Student: The target is a bacterial hydroxylase, or possibly one domain of it. Its sequence is MKVHYLEIVSHDINAVCNVYANTHSVNFNEPDALLGGARTCTLPDGSIVGVRGPLRDNEEPVVRPYWLVDDIEHAVAKVEDEGASIAMPPMEIPGKGTFAIYILGSIEHGLWQL

The starting design is a 76-residue minibinder: MPRLVEELRGRDARLYVYRYPGSRYLYVYAYRGGELLFSFREIPSSDALERAFAFFEALPDESFERRRYDDDPFLR

In silico complex, binder last:
Amino acid sequence: MKVHYLEIVSHDINAVCNVYANTHSVNFNEPDALLGGARTCTLPDGSIVGVRGPLRDNEEPVVRPYWLVDDIEHAVAKVEDEGASIAMPPMEIPGKGTFAIYILGSIEHGLWQL
Amino acid sequence: MPRLVEELRGRDARLYVYRYPGSRYLYVYAYRGGELLFSFREIPSSDALERAFAFFEALPDESFERRRYDDDPFLR
């Protein structure tokens, strides 16, 4: 079980990125339009941390893990059968993969297929 | 043939929402400069579409106009 993308939604993108850069000796890219304007860094294990601002008026700050899966359609069906609500069905981003968002325990979780 | 039911239009970016005859799904495609940015399908849900619109409307240097197509006999 592996996180592929760790999404941090914050009102203060640059402050979060600066603390992470200084604390963990990493560099954040310029905003990536394909990831909602997120600034990203790739960790040594190949996972990605992305920091973006809220995209909707009522989006609260959150840390959302996107779990790596081999078959996102199956994973979405499975989590829905287990009682999760699907907030975002599989969305393909050419060159980056496919992600989905589900709600379980009043918390948003992600799935990512490469 | 699919029916265009909604479009978000920017300077260089377009998001299209389609419905196919006999399908319960809406199909969403977003482009910028002719390249596909993302796509998905869903059974109609205001939350998923609004999330996708917000994601799309975060594109830099764009100002968007939403166009809704209630009825297009050509695409029925």

What is the site like?

Tutor: It has a largely hydrophobic strand surface, including target M88, M91 and I93, flanked by loops carrying L34, P89 and P94. Target R56, E92 and E108 add charges. The binder meets it with strand 4 and helix 1. All structures and effects here are computed, with no experimental confirmation.

Student: The starting design is our template. On binder strand 4, S39 makes a backbone hydrogen bond with target E92, and R41 grazes target P89. On helix 1, A52 grazes target M91. What do S39->I, R41->F and A52->W do to binding?

Tutor: They are predicted to impair it severely. The mutant has no reliable placement. All three side chains become larger or more hydrophobic, so crowding or exposed nonpolar surface may be responsible.

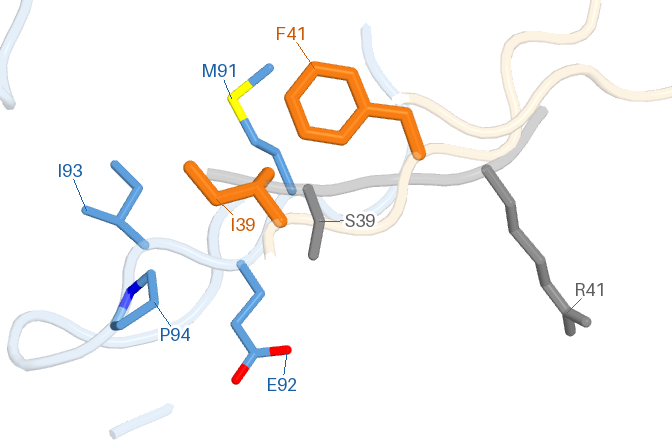
S39->I and R41->F are overlaid on the template's pose near target M91, E92, I93 and P94, with old side chains gray, new ones orange and target residues blue. Throughout, dashed lines are the polar contacts of just the one model drawn; only those that persist from model to model count as bonds in the text.

Student: Binder R32, on strand 3, has no lasting target contact, while A48, on helix 1, rests against target P89. With R32->F and A48->T, does binding drop?

Tutor: Yes, the prediction drops sharply. Yet T48 hydrogen-bonds to the backbone of target A87 and touches M88 and P89, and binder P60 reaches target A33. F32 stays off the interface. These contacts don't explain the loss.

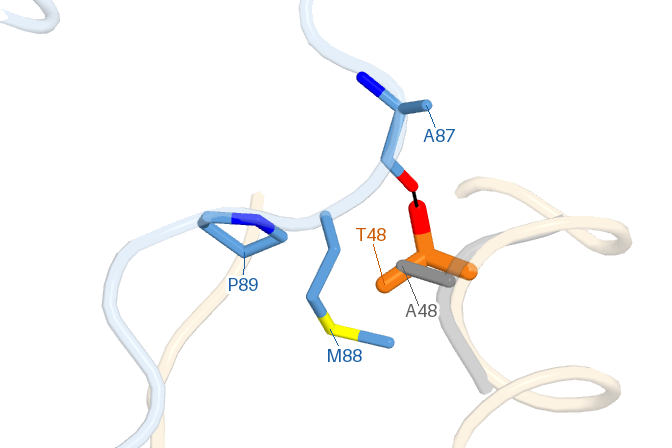
A48->T is shown with target A87, M88 and P89.

Student: Take S39->Y, A48->Y and L59->Y. Binder S39 pairs with target E92, A48 meets target P89, and loop residue L59 brushes target A33. Do these edits do anything?

Tutor: Yes, they greatly weaken predicted binding, leaving the pose uncertain. Two of the tyrosines replace very small residues and may not fit.

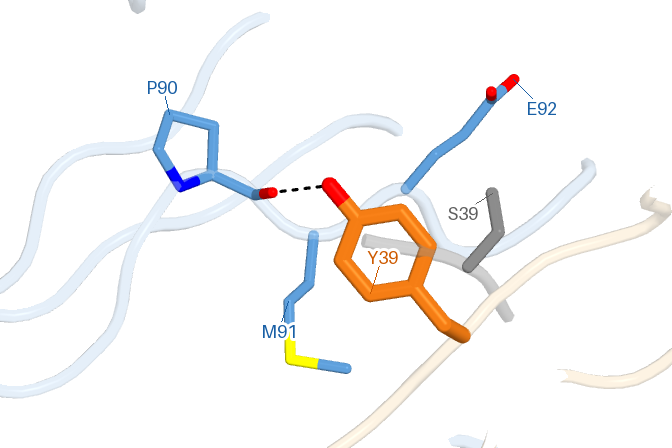
S39->Y is shown with target P90, M91 and E92.

Student: Return to binder S39, R41 and A52, beside target E92, P89 and M91 respectively. Are S39->H, R41->T and A52->V beneficial, detrimental or neutral?

Tutor: Strongly detrimental in the model, with no dependable complex. Like the first mutant, this one removes R41 and enlarges A52, so either could be the problem, as could position 39.

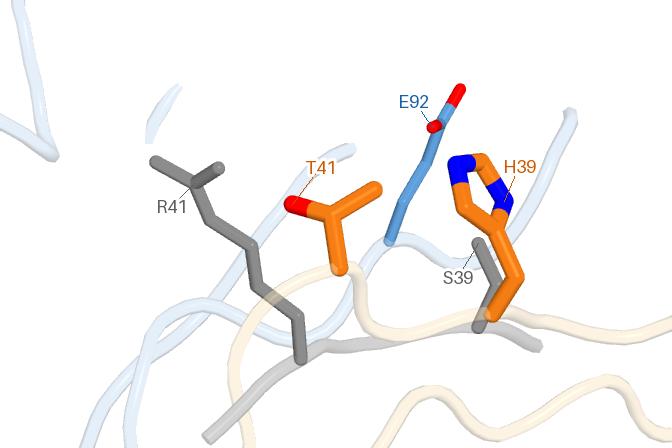
S39->H and R41->T are overlaid on the template's pose near target E92.

Student: Binder A58, on helix 1, lightly touches target G36 and L55. Is binding better with A58->H, plus S39->F beside target E92 and A48->E beside target P89?

Tutor: No, it is predicted to be much worse, and the binder finds no clear position. Glutamate may be a poor neighbor for a nonpolar proline, and either new ring could crowd the interface.

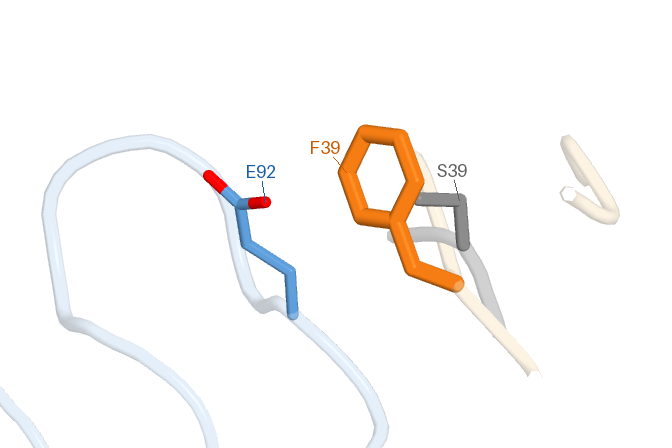
S39->F is shown with target E92.

Student: On binder helix 1, D47 skims target R56 and A87. R51 lies against target R56, A87 and M88 and forms a salt bridge with E108, although the positive R56 and R64 are close. What is expected of D47->Q and R51->Q?

Tutor: Binding is likely far poorer than the template's, with no trustworthy pose. Glutamine cannot form that salt bridge, which may matter more than relieving repulsion. Losing the negative D47 near target R56 could also hurt.

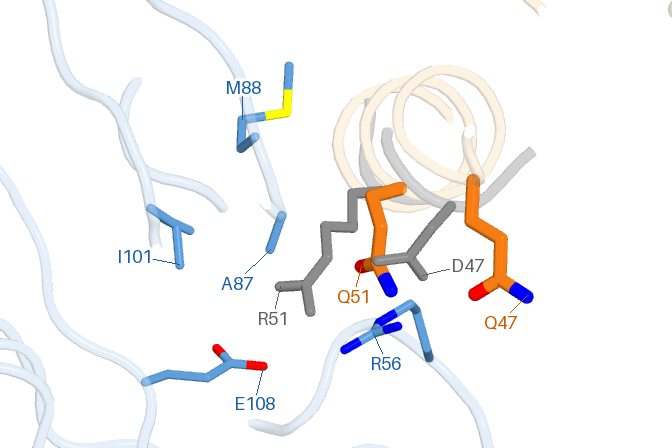
R51->Q and D47->Q are overlaid on the template's pose near target R56, A87, M88, I101 and E108.

Student: Binder F40, on strand 4, covers target M88, P89 and M91. What does F40->M do, together with S39->R beside target E92 and A48->T beside target P89?

Tutor: They enhance predicted binding, and this mutant becomes the template. R39 keeps the backbone bond to target E92 and adds side-chain packing and a salt bridge with it. M40 retains the phenylalanine's partners, and T48 touches target P89 and hydrogen-bonds to the A87 backbone. Elsewhere, binder R41 gains a salt bridge with target E73, F55 reaches target F99, and A58 settles against target G36.

Charge pairing and flexible hydrophobic packing plausibly help, but no edit is isolated. A48->T also appears in a much poorer mutant, so its hydrogen bond guarantees nothing.

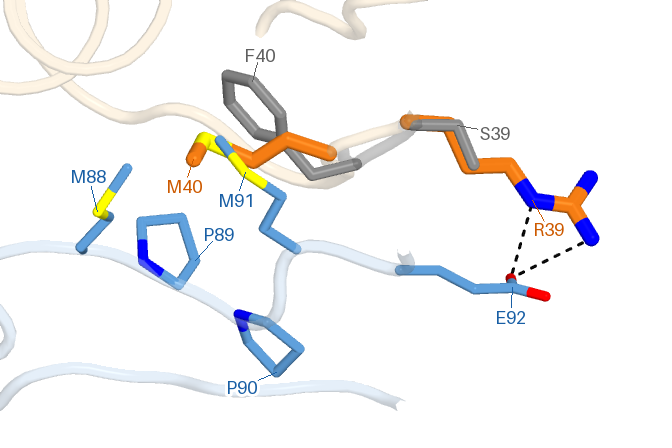
F40->M and S39->R are shown with target M88, P89, P90, M91 and E92.

Student: Binder L37, on strand 4, leans on target L34, and R51 still bridges to target E108. Does binding drop with L37->Y and R51->V?

Tutor: Yes, steeply in the prediction, and no convincing pose remains. Valine has neither arginine's reach nor its charge, while tyrosine may be too bulky beside target L34.

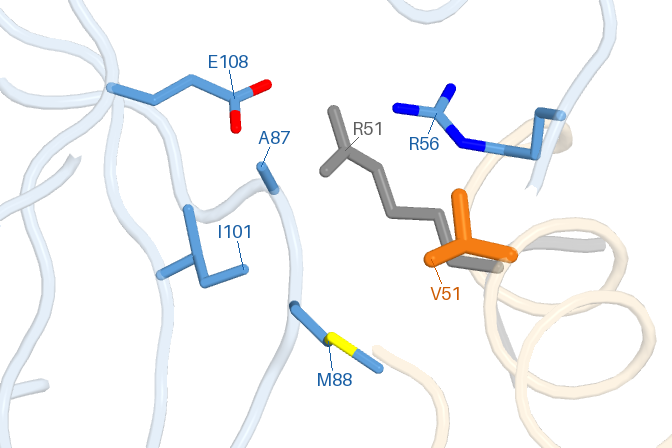
R51->V is overlaid on the template's pose near target R56, A87, M88, I101 and E108.

Student: Binder L36, on strand 4, contacts target P94, and A58 sits against target G36. Do L36->K and A58->L have any effect?

Tutor: Yes, computed binding is much weaker and the placement unreliable. Lysine puts a charge at a nonpolar contact, and leucine may need more room than the close approach to glycine allows.

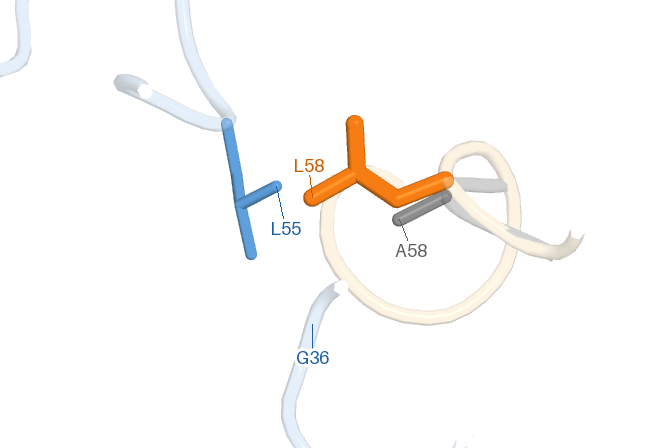
A58->L is overlaid on the template's pose near target G36 and L55.

Student: Binder L36 touches target P94, while R39 and R51 pair with target E92 and E108. How would you label L36->V, R39->Q and R51->E?

Tutor: Highly detrimental, by prediction. The binder adopts a different pose in which none of the three holds a consistent contact. Removing both salt bridges, and putting a negative charge where it would face target E108, probably disfavors the original arrangement.

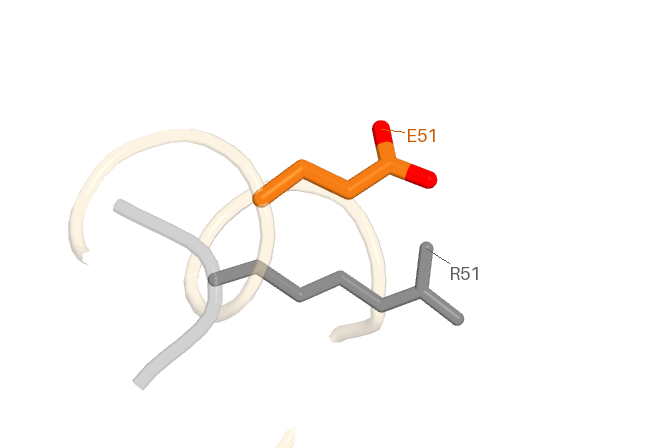
R51->E is shown with the template overlaid on the mutant's pose and no target residue near enough to draw.

Student: Binder F38, on strand 4, lies over target M91 and I93. Is binding better after F38->W, with L37->S at the contact with target L34 and R51->K at the bridge to target E108?

Tutor: No, it is modelled as far worse. The pose changes, and all three positions lose regular contact with the target. Keeping a positive charge at 51 isn't enough here, but lysine may be blameless: serine gives up hydrophobic surface and tryptophan adds bulk.

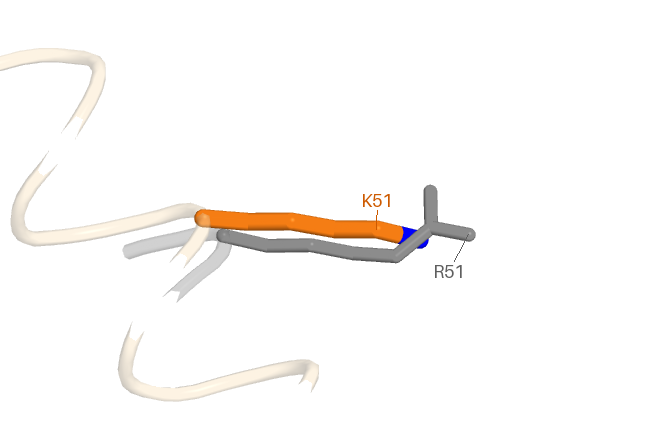
R51->K is shown with the template overlaid on the mutant's pose and no target residue in drawing range.

Student: Binder F38 covers target M91 and I93, and M40 covers target M88, P89 and M91. What is the outlook for F38->G and M40->Q?

Tutor: Likely severely impaired relative to the template, with the binder's position unresolved. Glycine removes the ring and can loosen a strand, while glutamine is polar. Together they probably strip the cover from the hydrophobic patch.

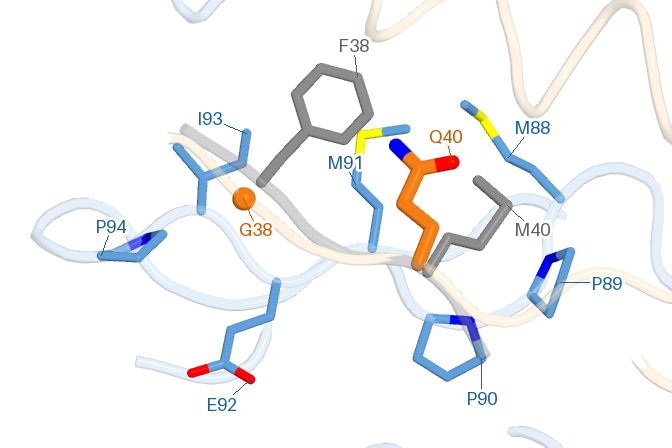
M40->Q and F38->G are overlaid on the template's pose near target M88, P89, P90, M91, E92, I93 and P94.

Student: Binder F55, on helix 1, nestles among target L34, L35, G36, M91, I93 and F99. What does F55->W do alongside F38->N, at the neighboring contact with target M91 and I93?

Tutor: The pair badly impairs predicted binding and yields no credible pose. Asparagine is small and polar for this patch, and tryptophan may overfill the space that phenylalanine occupies.

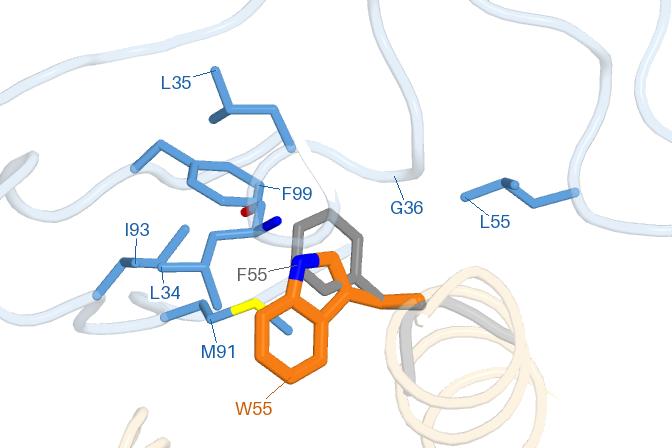
F55->W is overlaid on the template's pose near target L34, L35, G36, L55, M91, I93 and F99.

Student: Binder L37 meets target L34, and R39 and R51 bridge to target E92 and E108. Does binding drop with L37->H, R39->A and R51->F?

Tutor: Yes, the prediction falls plainly, though less than for the other R51 replacements. H37 still touches target L34, A39 keeps only the backbone bond to target E92, and F51 lies against target L55, R56 and M88. Binder F55 trades target F99 for L55, and T48 loses its hydrogen bond. The new ring may replace some of arginine's packing, but both salt bridges are gone.

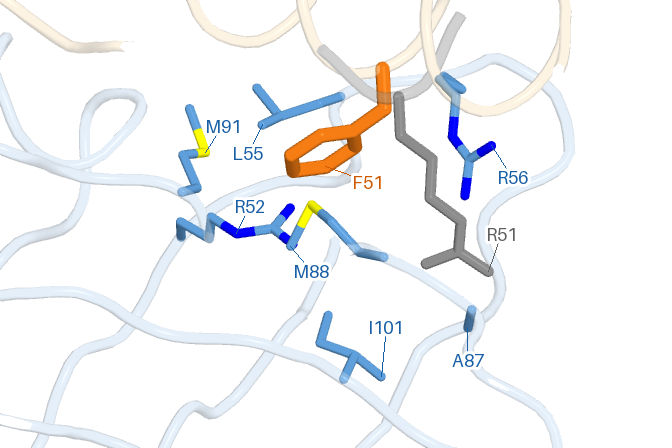
R51->F is shown with target R52, L55, R56, A87, M88, M91 and I101.

Student: Binder A52 just reaches target M91, and L59 now rests on target A33. Do A52->K and L59->A change binding at all?

Tutor: Yes, they weaken it greatly in the model, and the pose becomes doubtful. Lysine brings length and charge toward a hydrophobic surface, while alanine probably gives up the loop contact.

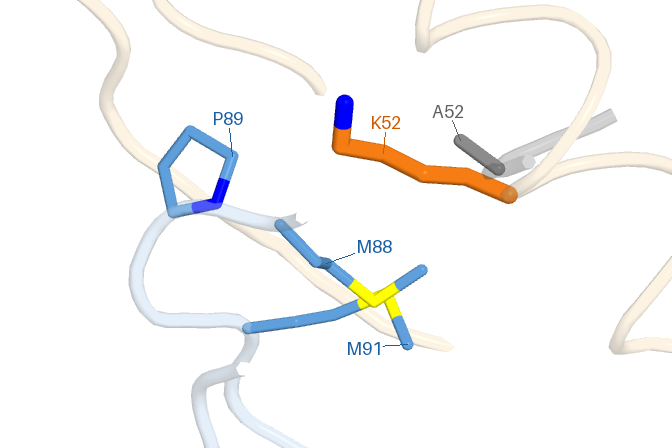
A52->K is shown with target M88, P89 and M91.

Student: Binder M40 contacts target M88, P89 and M91. E42, also on strand 4, grazes target P89, and A54, on helix 1, meets target L55 and R56. Which label fits M40->H, E42->P and A54->I?

Tutor: Detrimental, with a large predicted loss and no settled pose. Histidine is more polar than methionine, proline can disrupt a strand, and isoleucine may crowd the helix contact.

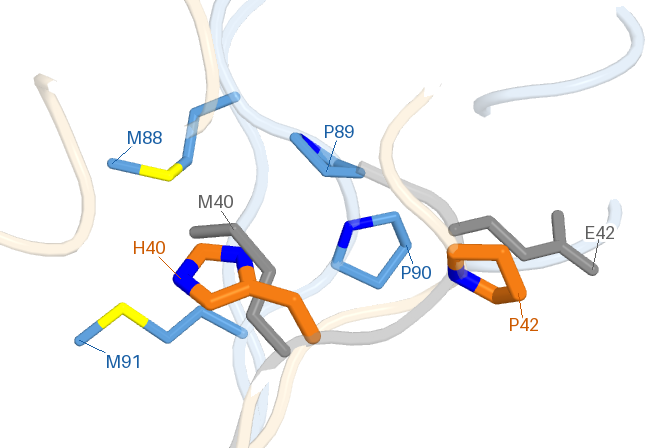
M40->H and E42->P are overlaid on the template's pose near target M88, P89, P90 and M91.

Student: Binder E42 brushes target P89, while loop residue D71 has no persistent target contact. Is binding better after E42->T and D71->P?

Tutor: Better, yes, as predicted, and this mutant becomes the template. T42 still only brushes target P89, and P71 stays off the interface. Binder T48 even loses its bond to target A87, and F55 its contact with target L34, so contacts don't explain the gain. Threonine suits strands and proline can stiffen loops, so the binder's own fold may benefit.

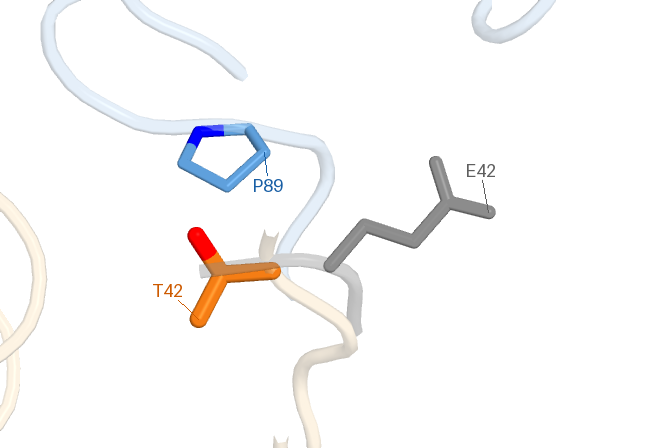
E42->T is shown with target P89.

Student: Which design is best overall?

Tutor: That last mutant, carrying S39->R, F40->M, E42->T, A48->T and D71->P. It has a confidently modelled interface and far better predicted binding than the start. Its sequence is MPRLVEELRGRDARLYVYRYPGSRYLYVYAYRGGELLFRMRTIPSSDTLERAFAFFEALPDESFERRRYDPDPFLR

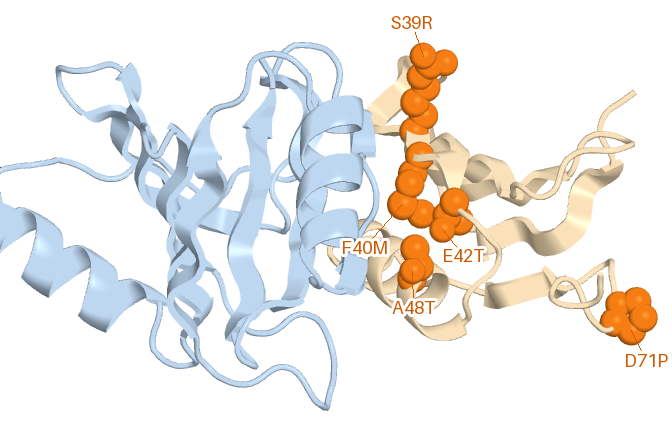
The final complex shows the target in pale blue, the binder in pale orange, and side chains that differ from the start as orange spheres.

Student: What does this target want from a binder?

Tutor: The predictions favor hydrophobic cover over target M91 and I93, supplied by binder F38 and F55, with M40 spanning target P89 and M91. Binder L36, L37 and L59 extend it to target P94, L34 and A33. They also favor arginines at binder 39 and 51, pairing with target E92 and E108, and a backbone hydrogen bond from 39 to E92. Small side chains appear to suit the binder helix: threonine at 48 and alanine at 52, 54 and 58.

The changes to avoid appear to be enlarging those helix residues further, making the hydrophobic contacts polar and removing the salt bridges. Since every mutant combines edits, these preferences are inferred from groups of changes.